Q: The target is an Xre family transcriptional regulator from Burkholderiales: MTASTALAFEARHLPHEGVAERFGRTVRRLRQARGWSQELLAARAELNRTYMGEIERASAMPSLQTAAKLAQALEVPLAELIQRCEPQLG

The starting antibody Fv, numbered sequentially along each chain, is: VH: QVQLVQSGAEVKKPGSSVKVSCKASGGSFDDYFISWVRQAPGQGLEYLGYILPGFDIANYNEKFKGRVTITADKSTSTAYMELSSLRSEDTAVYYCARELFDPSPDEDNVQVWGQGTMVTVSS VL: DVVMTQSPLSLPVTLGQPASISCRSSQSLDDPDDDGTLNWFQQRPGQSPRRLIYKDSNRDSGVPDRFSGSGSGTDFTLKISRVEAEDVGVYYCMQTGHSPYTFGQGTKLEIK

Computed backbone of the complex, before any changes:
């Protein structure tokens, strides 16, 4: 890998996590801060347990409606949850 | 440079309350997870609870939930721990500590500790 | 509450030699839904605690690489490959897998 290719590779991998990754990580950290299992969060948000795991792992991106259910279940404002998921705009 | 500066030592009578402050400098206060830990003289460490100021989420060790309140003031970047109904066994050094709530893979992850606040409860 | 049991409680070590501290939990800390939950702290005489290891094996930034953490389930180990004079102090493990978070009772490392 040339130095130019290495720089392009690093830029592609580091500062621009996808929105699904940021959302899943934020939800996981908030759930952990509440002291809850994925099962409990899924139940509170009226979501399937398997789907809850997919959201946290970023193998699924939820709809805005699902994000609102998660924010309500976590007892945080939806706007605050979304703010941490915003892509970096140049 | 990130620092946590705690309020000064306190001498209290049984039955009273104490409120210890923990002022953070450096970084965005909303990005941090603020924990409280105490250490009685000559003893080990005991976890009290934490707060995420950015989301106003607090969680407490059930042993202390009826007596401890953890809060934060974002405008002054200061977290507070208040312990009520003090007993002699609450005599301890109280520490605050902070770390990033959800560090990205390329961020330095380091927990920073305050200098400690001695609270002495005696009649 | 999850009880964290450290061994040994007192650890005299010759400078330059390795040291190993064991921490055992009363319940498994493994959780397929969460990251590792075992942490290690150092408290030098007269100082605030300092985190060394988080999520079982990750060093905090600035912690020398002679410190390493390992383990899973109920059994965890902190190793110091070559003890230096500044390593004197008390070492604590702490779990964050179960509420409330709990510390081990501490291991006092001394230079003999």
């Amino acid at each position: 890998m040339t130095a130019s290719t290495a720089l392009a590779f690093e830029a592609r991998h580091l500062p621009h996590e996808g929105v699904a990754e940021r959302f899943g990580r934020t939800v996981r950290r908030l759930r952990q801060a509440r002291g809850w299992s994925q099962e409990l969060l899924a139940a509170r948000a009226e979501l399937n347990r398997t789907y809850m795991g997919e959201i946290e792992r970023a193998s699924a991106m939820p709809s805005l409606q699902t994000a609102a259910k998660l924010a309500q279940a976590l007892e945080v404002p939806l706007a605050e949850l979304i703010q941490r998921c915003e892509p970096q705009l140049g | 440079q990130v620092q946590l500066v705690q309020s000064g030592a306190e001498v209290k009578k049984p039955g009273s309350s104490v409120k210890v402050s923990c002022k953070a400098s450096g970084g965005s206060f909303d990005d941090y997870f603020i924990s409280w830990v105490r250490q009685a003289p000559g003893q080990g460490l005991e976890y009290l609870g934490y707060i995420l100021p950015g989301f106003d989420i607090a969680n407490y060790n059930e042993k202390f939930k009826g007596r401890v309140t953890i809060t934060a003031d974002k405008s002054t970047s200061t977290a507070y721990m208040e312990l009520s109904s003090l007993r002699s066994e609450d005599t301890a050094v109280y520490y605050c500590a902070r770390e990033l709530f959800d560090p990205s893979p390329d961020e330095d992850n380091v927990q920073v500790w305050g200098q400690g606040t001695m609270v002495t409860v005696s009649s | 509450d999850v009880v964290m049991t450290q061994s040994p409680l007192s650890l005299p070590v010759t400078l330059g030699q390795p040291a190993s501290i064991s921490c055992r939990s009363s319940q498994s800390l493994d959780d397929p839904d969460d990251d590792g939950t075992l942490n290690w702290f150092q408290q030098r005489p007269g100082q605030s605690p300092r985190r060394l290891i988080y999520k079982d094996s990750n060093r905090d930034s600035g912690v020398p690489d002679r410190f390493s953490g390992s383990g899973s389930g109920t059994d965890f180990t902190l190793k110091i490959s070559r003890v230096e004079a500044e390593d004197v102090g008390v070492y604590y493990c702490m779990q964050t897998g179960h509420s409330p978070y709990t510390f081990g009772q501490g291991t006092k490392l001394e230079i003999k």

A: All structures and binding outcomes here are computer predictions, not measurements.

Q: Heavy-chain Leu52 rests against target Ala33. Does the p.Leu52Ile variant bind more tightly than the starting design?

A: Yes, it is predicted to, and it becomes the parent, the best design so far. Ile52 only grazes target Leu30 and Ala33, but heavy-chain Phe55 and Asn59 gain packing against the target, so the new shape may help by settling its neighbours.

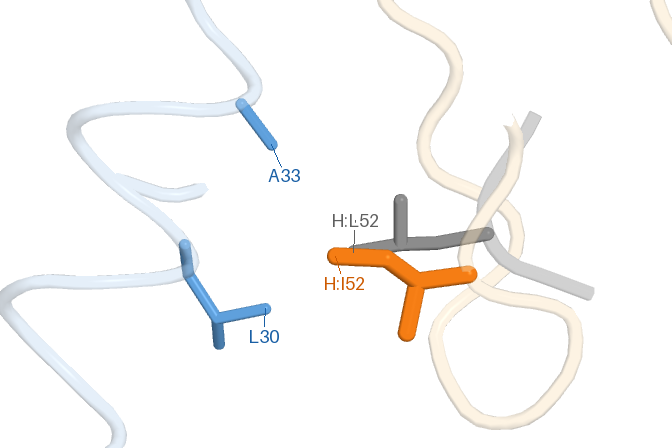
Heavy-chain p.Leu52Ile, with the old side chain gray, the new one orange, and target Leu30 and Ala33 blue. Each close-up shows one of several predicted models, with close polar atoms joined by dashes; the text counts only contacts that most of the models share.

Q: Light-chain Ser99 has no lasting contact with the target. Would you keep p.Ser99Arg or drop it?

A: Keep it as the new parent; predicted binding improves. Arg99 hydrogen-bonds to the backbone of target Gln32, probably spanning a gap too wide for serine.

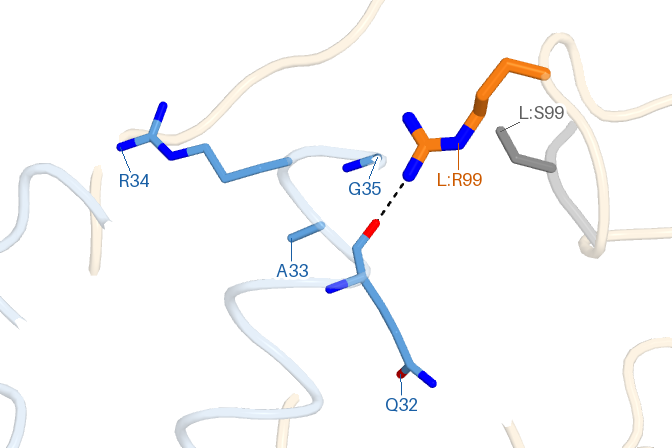
Light-chain p.Ser99Arg beside target Gln32, Ala33, Arg34 and Gly35.

Q: Heavy-chain Asp30 brushes target Arg84. How does p.Asp30Tyr alter the interaction?

A: The modelled interaction is diminished, so the parent stays. Tyr30 makes the same glancing contact, which leaves the loss unexplained.

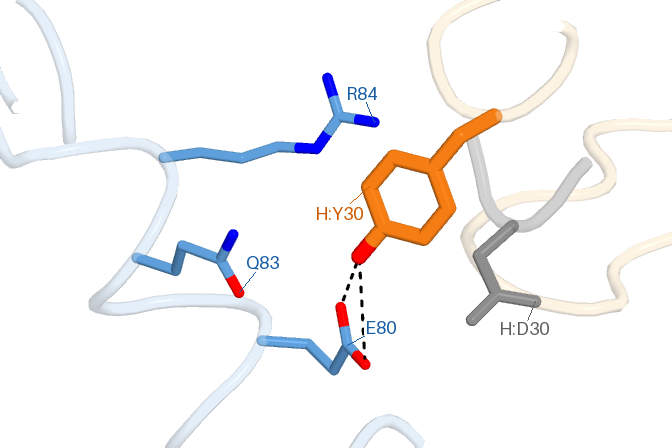
Heavy-chain p.Asp30Tyr with target Glu80, Gln83 and Arg84.

Q: Light-chain Asp33 makes a backbone hydrogen bond to target Arg31, lies against Gln38 and forms a salt bridge with Arg49. What is the expected outcome of p.Asp33Ser?

A: Likely comparable to the parent, which is retained. Ser33 loses the salt bridge but still meets target Gln38, and its backbone bonds to Arg28 and Arg31. A small polar residue seems sufficient.

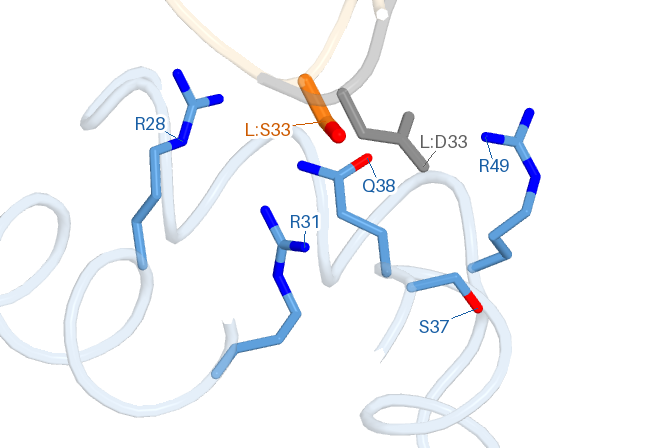
Light-chain p.Asp33Ser among target Arg28, Arg31, Gln38 and Arg49.

Q: Heavy-chain Phe101 packs against target Arg29 and Leu30. Does p.Phe101Glu bind more tightly than the parent?

A: No, it is predicted to bind far less tightly and is dropped. Glu101 forms a salt bridge with target Arg29, but the pose shifts and bonds to target Arg25, Thr26 and Arg84 are lost. A charge pair apparently cannot replace the ring's nonpolar packing.

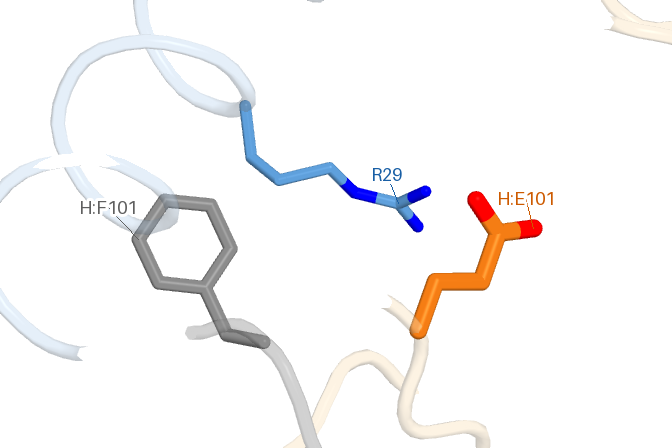
Heavy-chain p.Phe101Glu near target Arg29, with the old binder overlaid on the new pose.

Q: Heavy-chain Asp102 sits against target Arg25 and Thr26, with a salt bridge to the first and a hydrogen bond to the second. Keep p.Asp102Leu or drop it?

A: Keep it; computed binding improves. Leu102 packs against both without those bonds, while heavy-chain Phe33, Phe101 and Ser104 gain contacts and heavy-chain Asp31 loses its salt bridge. Covering the nonpolar parts of arginine and threonine may be worth more here than pairing charges.

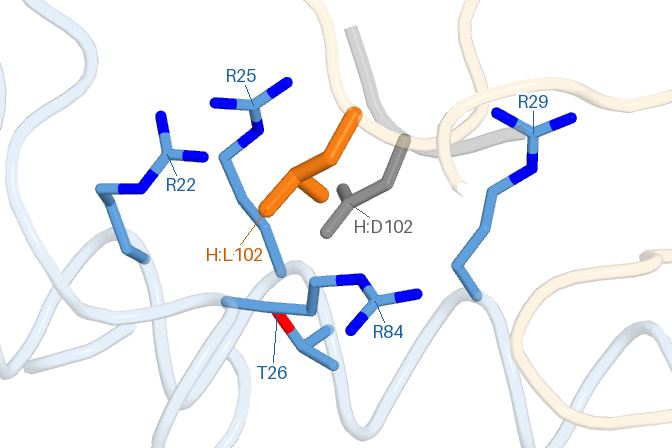
Heavy-chain p.Asp102Leu with target Arg22, Arg25, Thr26 and Arg29.

Q: With heavy-chain Leu102 now covering target Arg25 and Thr26, what does p.Leu102Val do to the interaction?

A: The predicted interaction is diminished, so leucine stays. Val102 touches the same pair and adds a backbone hydrogen bond to target Arg22. The contacts don't explain the decline, though shorter valine may fill the space less well.

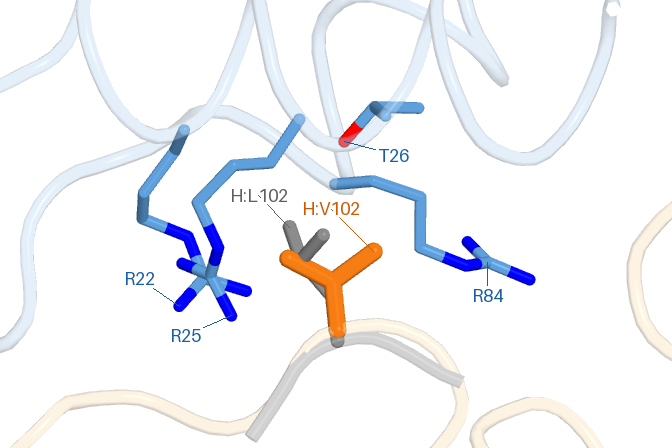
Heavy-chain p.Leu102Val beside target Arg22, Arg25 and Thr26.

Q: The backbone of heavy-chain Asp30 now hydrogen-bonds to target Arg84. What do you expect from p.Asp30Ser?

A: Binding is likely comparable, and the parent stands. Ser30 keeps that bond, which presumably needs no acidic side chain.

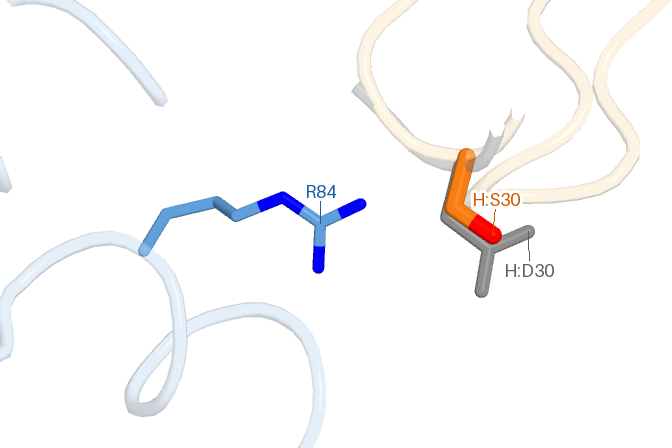
Heavy-chain p.Asp30Ser next to target Arg84.

Q: Heavy-chain Pro105 leans on target Glu17, in a loop. Does p.Pro105Tyr tighten binding?

A: No, it is predicted to bind about as tightly, so proline stays. Tyr105 skims target Arg12 through Pro15, probably too lightly to matter.

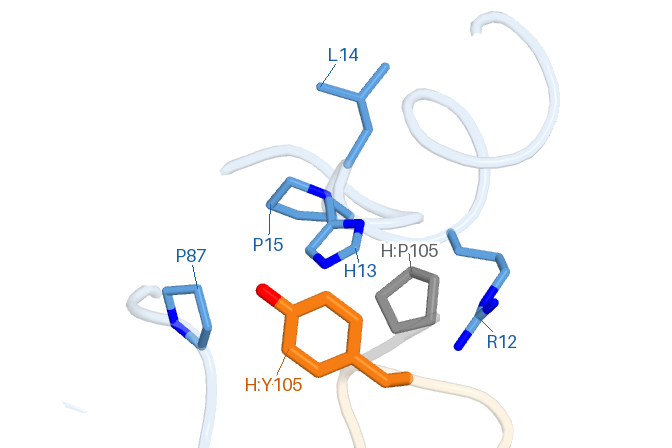
Heavy-chain p.Pro105Tyr near target Arg12 through Pro15, with the old binder overlaid on the new pose.

Q: Would you keep p.Pro105Met, replacing that same heavy-chain proline against target Glu17?

A: Either way; modelled binding hardly shifts, and the parent remains. Met105 only brushes target Pro15 and Glu17, suggesting that this loop offers little grip.

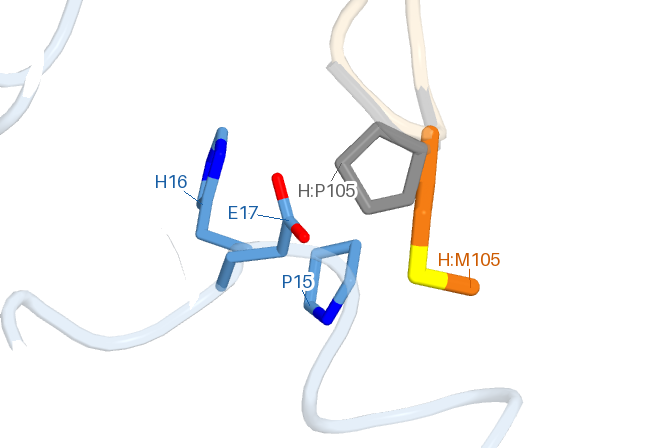
Heavy-chain p.Pro105Met with target Pro15, His16 and Glu17.

Q: Heavy-chain Phe33 contacts target Arg29, heavy-chain Ile52 grazes target Ala33, and heavy-chain Phe55 covers target Leu30, Val76, Glu80 and Arg84. Light-chain Asp33 touches target Gln38 and bonds through its backbone to Arg28 and Arg31. How does heavy-chain p.Phe33Leu + p.Ile52Leu + p.Phe55Met, together with light-chain p.Asp33Pro, alter the interaction?

A: The computed interaction is greatly diminished, and none is kept. Heavy-chain Met55 and Leu52 still pack against the same partners, but heavy-chain Leu33 scarcely reaches target Arg29 and light-chain Pro33 loses steady contact. Proline may distort its loop, but no single edit can be blamed.

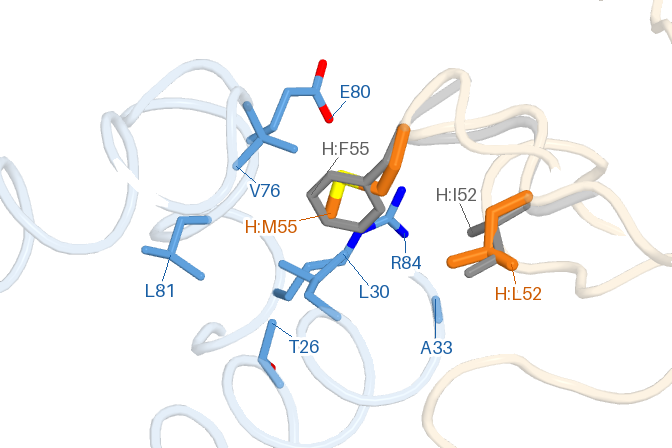
Heavy-chain p.Phe55Met + p.Ile52Leu among target Leu30, Ala33, Val76, Glu80 and Arg84.

Q: Heavy-chain Asp31 only just reaches target Arg84. What is expected of p.Asp31Tyr?

A: Likely comparable to the parent, so it isn't adopted. Tyr31 hydrogen-bonds to target Gln83 and lies against Arg84 and Gln88, but these added contacts bring no evident benefit.

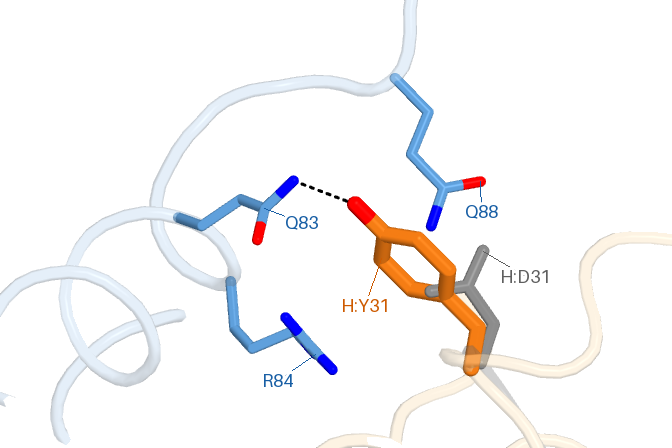
Heavy-chain p.Asp31Tyr beside target Gln83, Arg84 and Gln88.

Q: Heavy-chain Asp30 has its backbone bond to target Arg84, while heavy-chain Ala58 and light-chain Asp31 lack stable contacts. Light-chain Asp34 forms a salt bridge with target Arg31 and both touches and hydrogen-bonds to Gln32. Does heavy-chain p.Asp30Ser + p.Ala58Arg with light-chain p.Asp31Asn + p.Asp34Leu bind more tightly?

A: Yes, in the prediction, and all four enter the parent. Heavy-chain Ser30 keeps the backbone bond; heavy-chain Arg58 and light-chain Asn31 remain unengaged. Light-chain Leu34 packs against target Gln32, and light-chain Asp33 takes over the salt bridge to target Arg31. Thinning this loop's crowded negative charges may help it settle, though the credit cannot be divided among the edits.

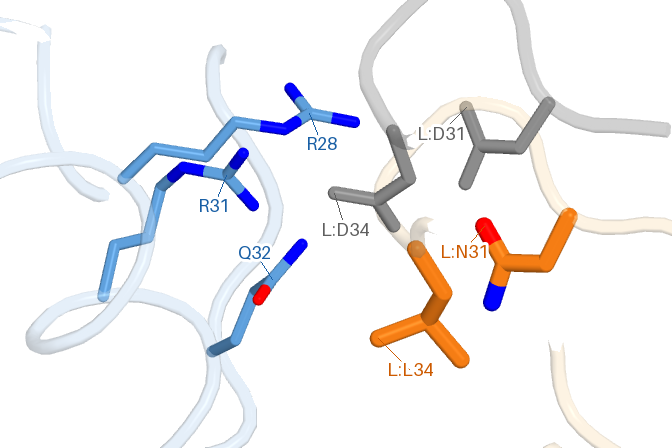
Light-chain p.Asp34Leu + p.Asp31Asn with target Arg28, Arg31 and Gln32.

Q: Heavy-chain Tyr50 rests on target Ala33 and hydrogen-bonds to its backbone. Keep p.Tyr50Gly or drop it?

A: Drop it; predicted binding suffers. Gly50 no longer holds the target, and heavy-chain Phe33 loses its packing against target Arg29. Tyrosine probably supports that ring as well as making its own contacts.

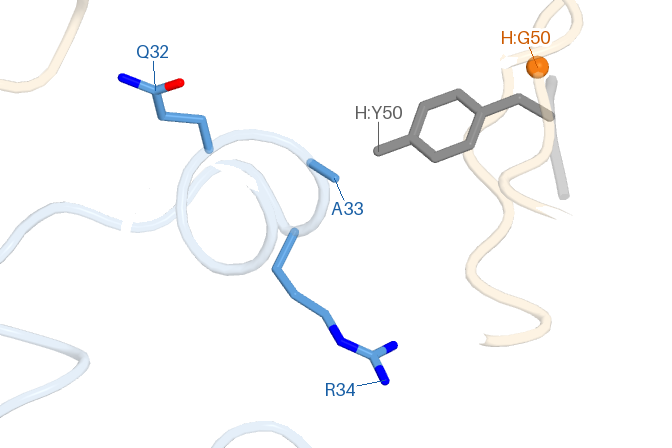
Heavy-chain p.Tyr50Gly near target Gln32, Ala33 and Arg34.

Q: In this parent, heavy-chain Asp31 again forms a salt bridge with target Arg84. How does p.Asp31Glu affect the interaction?

A: It leaves the modelled interaction essentially unaltered, and aspartate stays. Glu31 gives up the bridge and merely brushes target Gln88, so that charge pair seems dispensable.

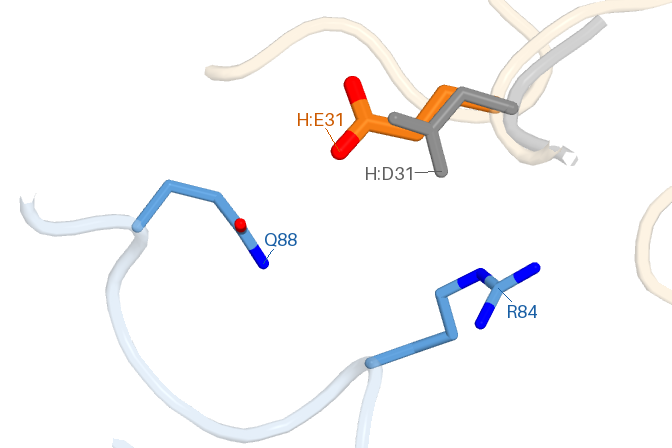
Heavy-chain p.Asp31Glu with target Arg84 and Gln88.

Q: Heavy-chain Ile57 lies against target Ala33 and Arg34. What is the expected outcome of p.Ile57Leu?

A: Likely comparable, leaving the parent unchanged. Leu57 covers the same residues, so either branched shape appears to fit.

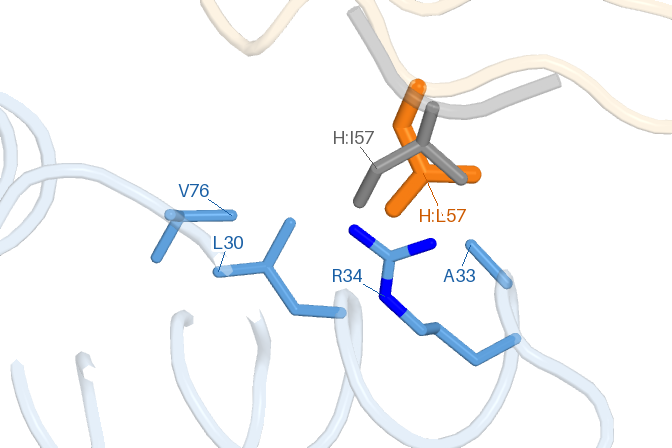
Heavy-chain p.Ile57Leu among target Leu30, Ala33, Arg34 and Val76.

Q: Besides its salt bridge to target Arg31, light-chain Asp33 now hydrogen-bonds to target Arg31, Gln32 and Gln38 and touches Ser37. Does p.Asp33Tyr bind more tightly?

A: No, it is predicted to bind far less tightly and is dropped. Tyr33 keeps the backbone bonds to target Arg31 and Gln32 and packs against Gln38, but the salt bridge goes, and light-chain Pro32 and Asp35 lose hydrogen bonds. Since serine is tolerated in an earlier parent, bulk may matter more than the lost charge.

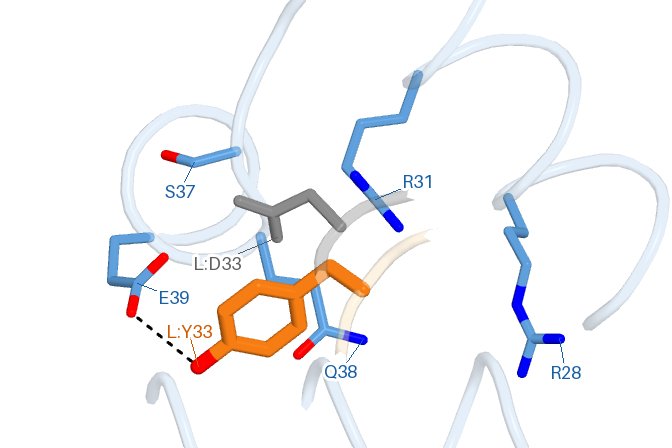
Light-chain p.Asp33Tyr beside target Arg28, Arg31, Ser37 and Gln38.

Q: Which design comes out best overall?

A: The one with heavy-chain p.Asp30Ser + p.Leu52Ile + p.Ala58Arg + p.Asp102Leu and light-chain p.Asp31Asn + p.Asp34Leu + p.Ser99Arg. Its interface is modelled with confidence, and its predicted binding is far better than the starting design's.

Its sequence is: VH: QVQLVQSGAEVKKPGSSVKVSCKASGGSFSDYFISWVRQAPGQGLEYLGYIIPGFDIRNYNEKFKGRVTITADKSTSTAYMELSSLRSEDTAVYYCARELFLPSPDEDNVQVWGQGTMVTVSS VL: DVVMTQSPLSLPVTLGQPASISCRSSQSLDNPDLDGTLNWFQQRPGQSPRRLIYKDSNRDSGVPDRFSGSGSGTDFTLKISRVEAEDVGVYYCMQTGHRPYTFGQGTKLEIK

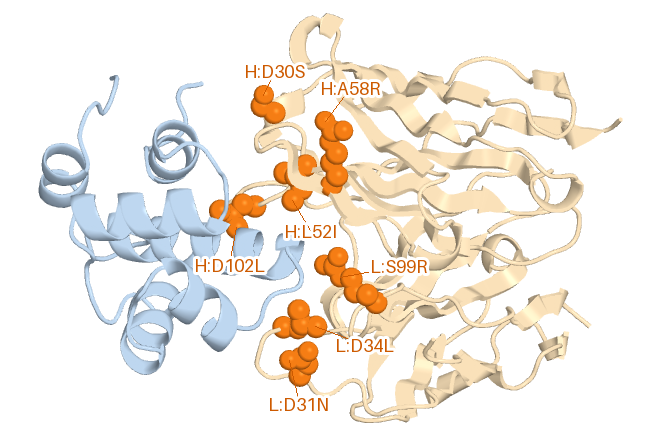
The final complex, with the target pale blue, the binder pale orange and side chains that differ from the start as orange spheres.

Q: What does this target want from a binder?

A: The predictions favor nonpolar packing along the target's helix from Arg25 to Arg34, despite its many arginines. On the heavy chain, that means aromatic Phe101 and Tyr50, leucine over aspartate or valine at 102, isoleucine over leucine at 52, and either of those two at 57. Heavy-chain Phe33 and Phe55 extend the packing, though neither is varied alone.

On the light chain, they favor Arg99 reaching the target's backbone and a small polar residue at 33, with Leu34 against target Gln32 and Asp35 paired with target Arg28. Heavy-chain positions 31 and 105 tolerate the replacements tried. The predictions argue against tyrosine at light-chain 33 or heavy-chain 30, removing the heavy-chain Tyr50 side chain, and trading the heavy-chain Phe101 ring for an acid just because an arginine lies nearby.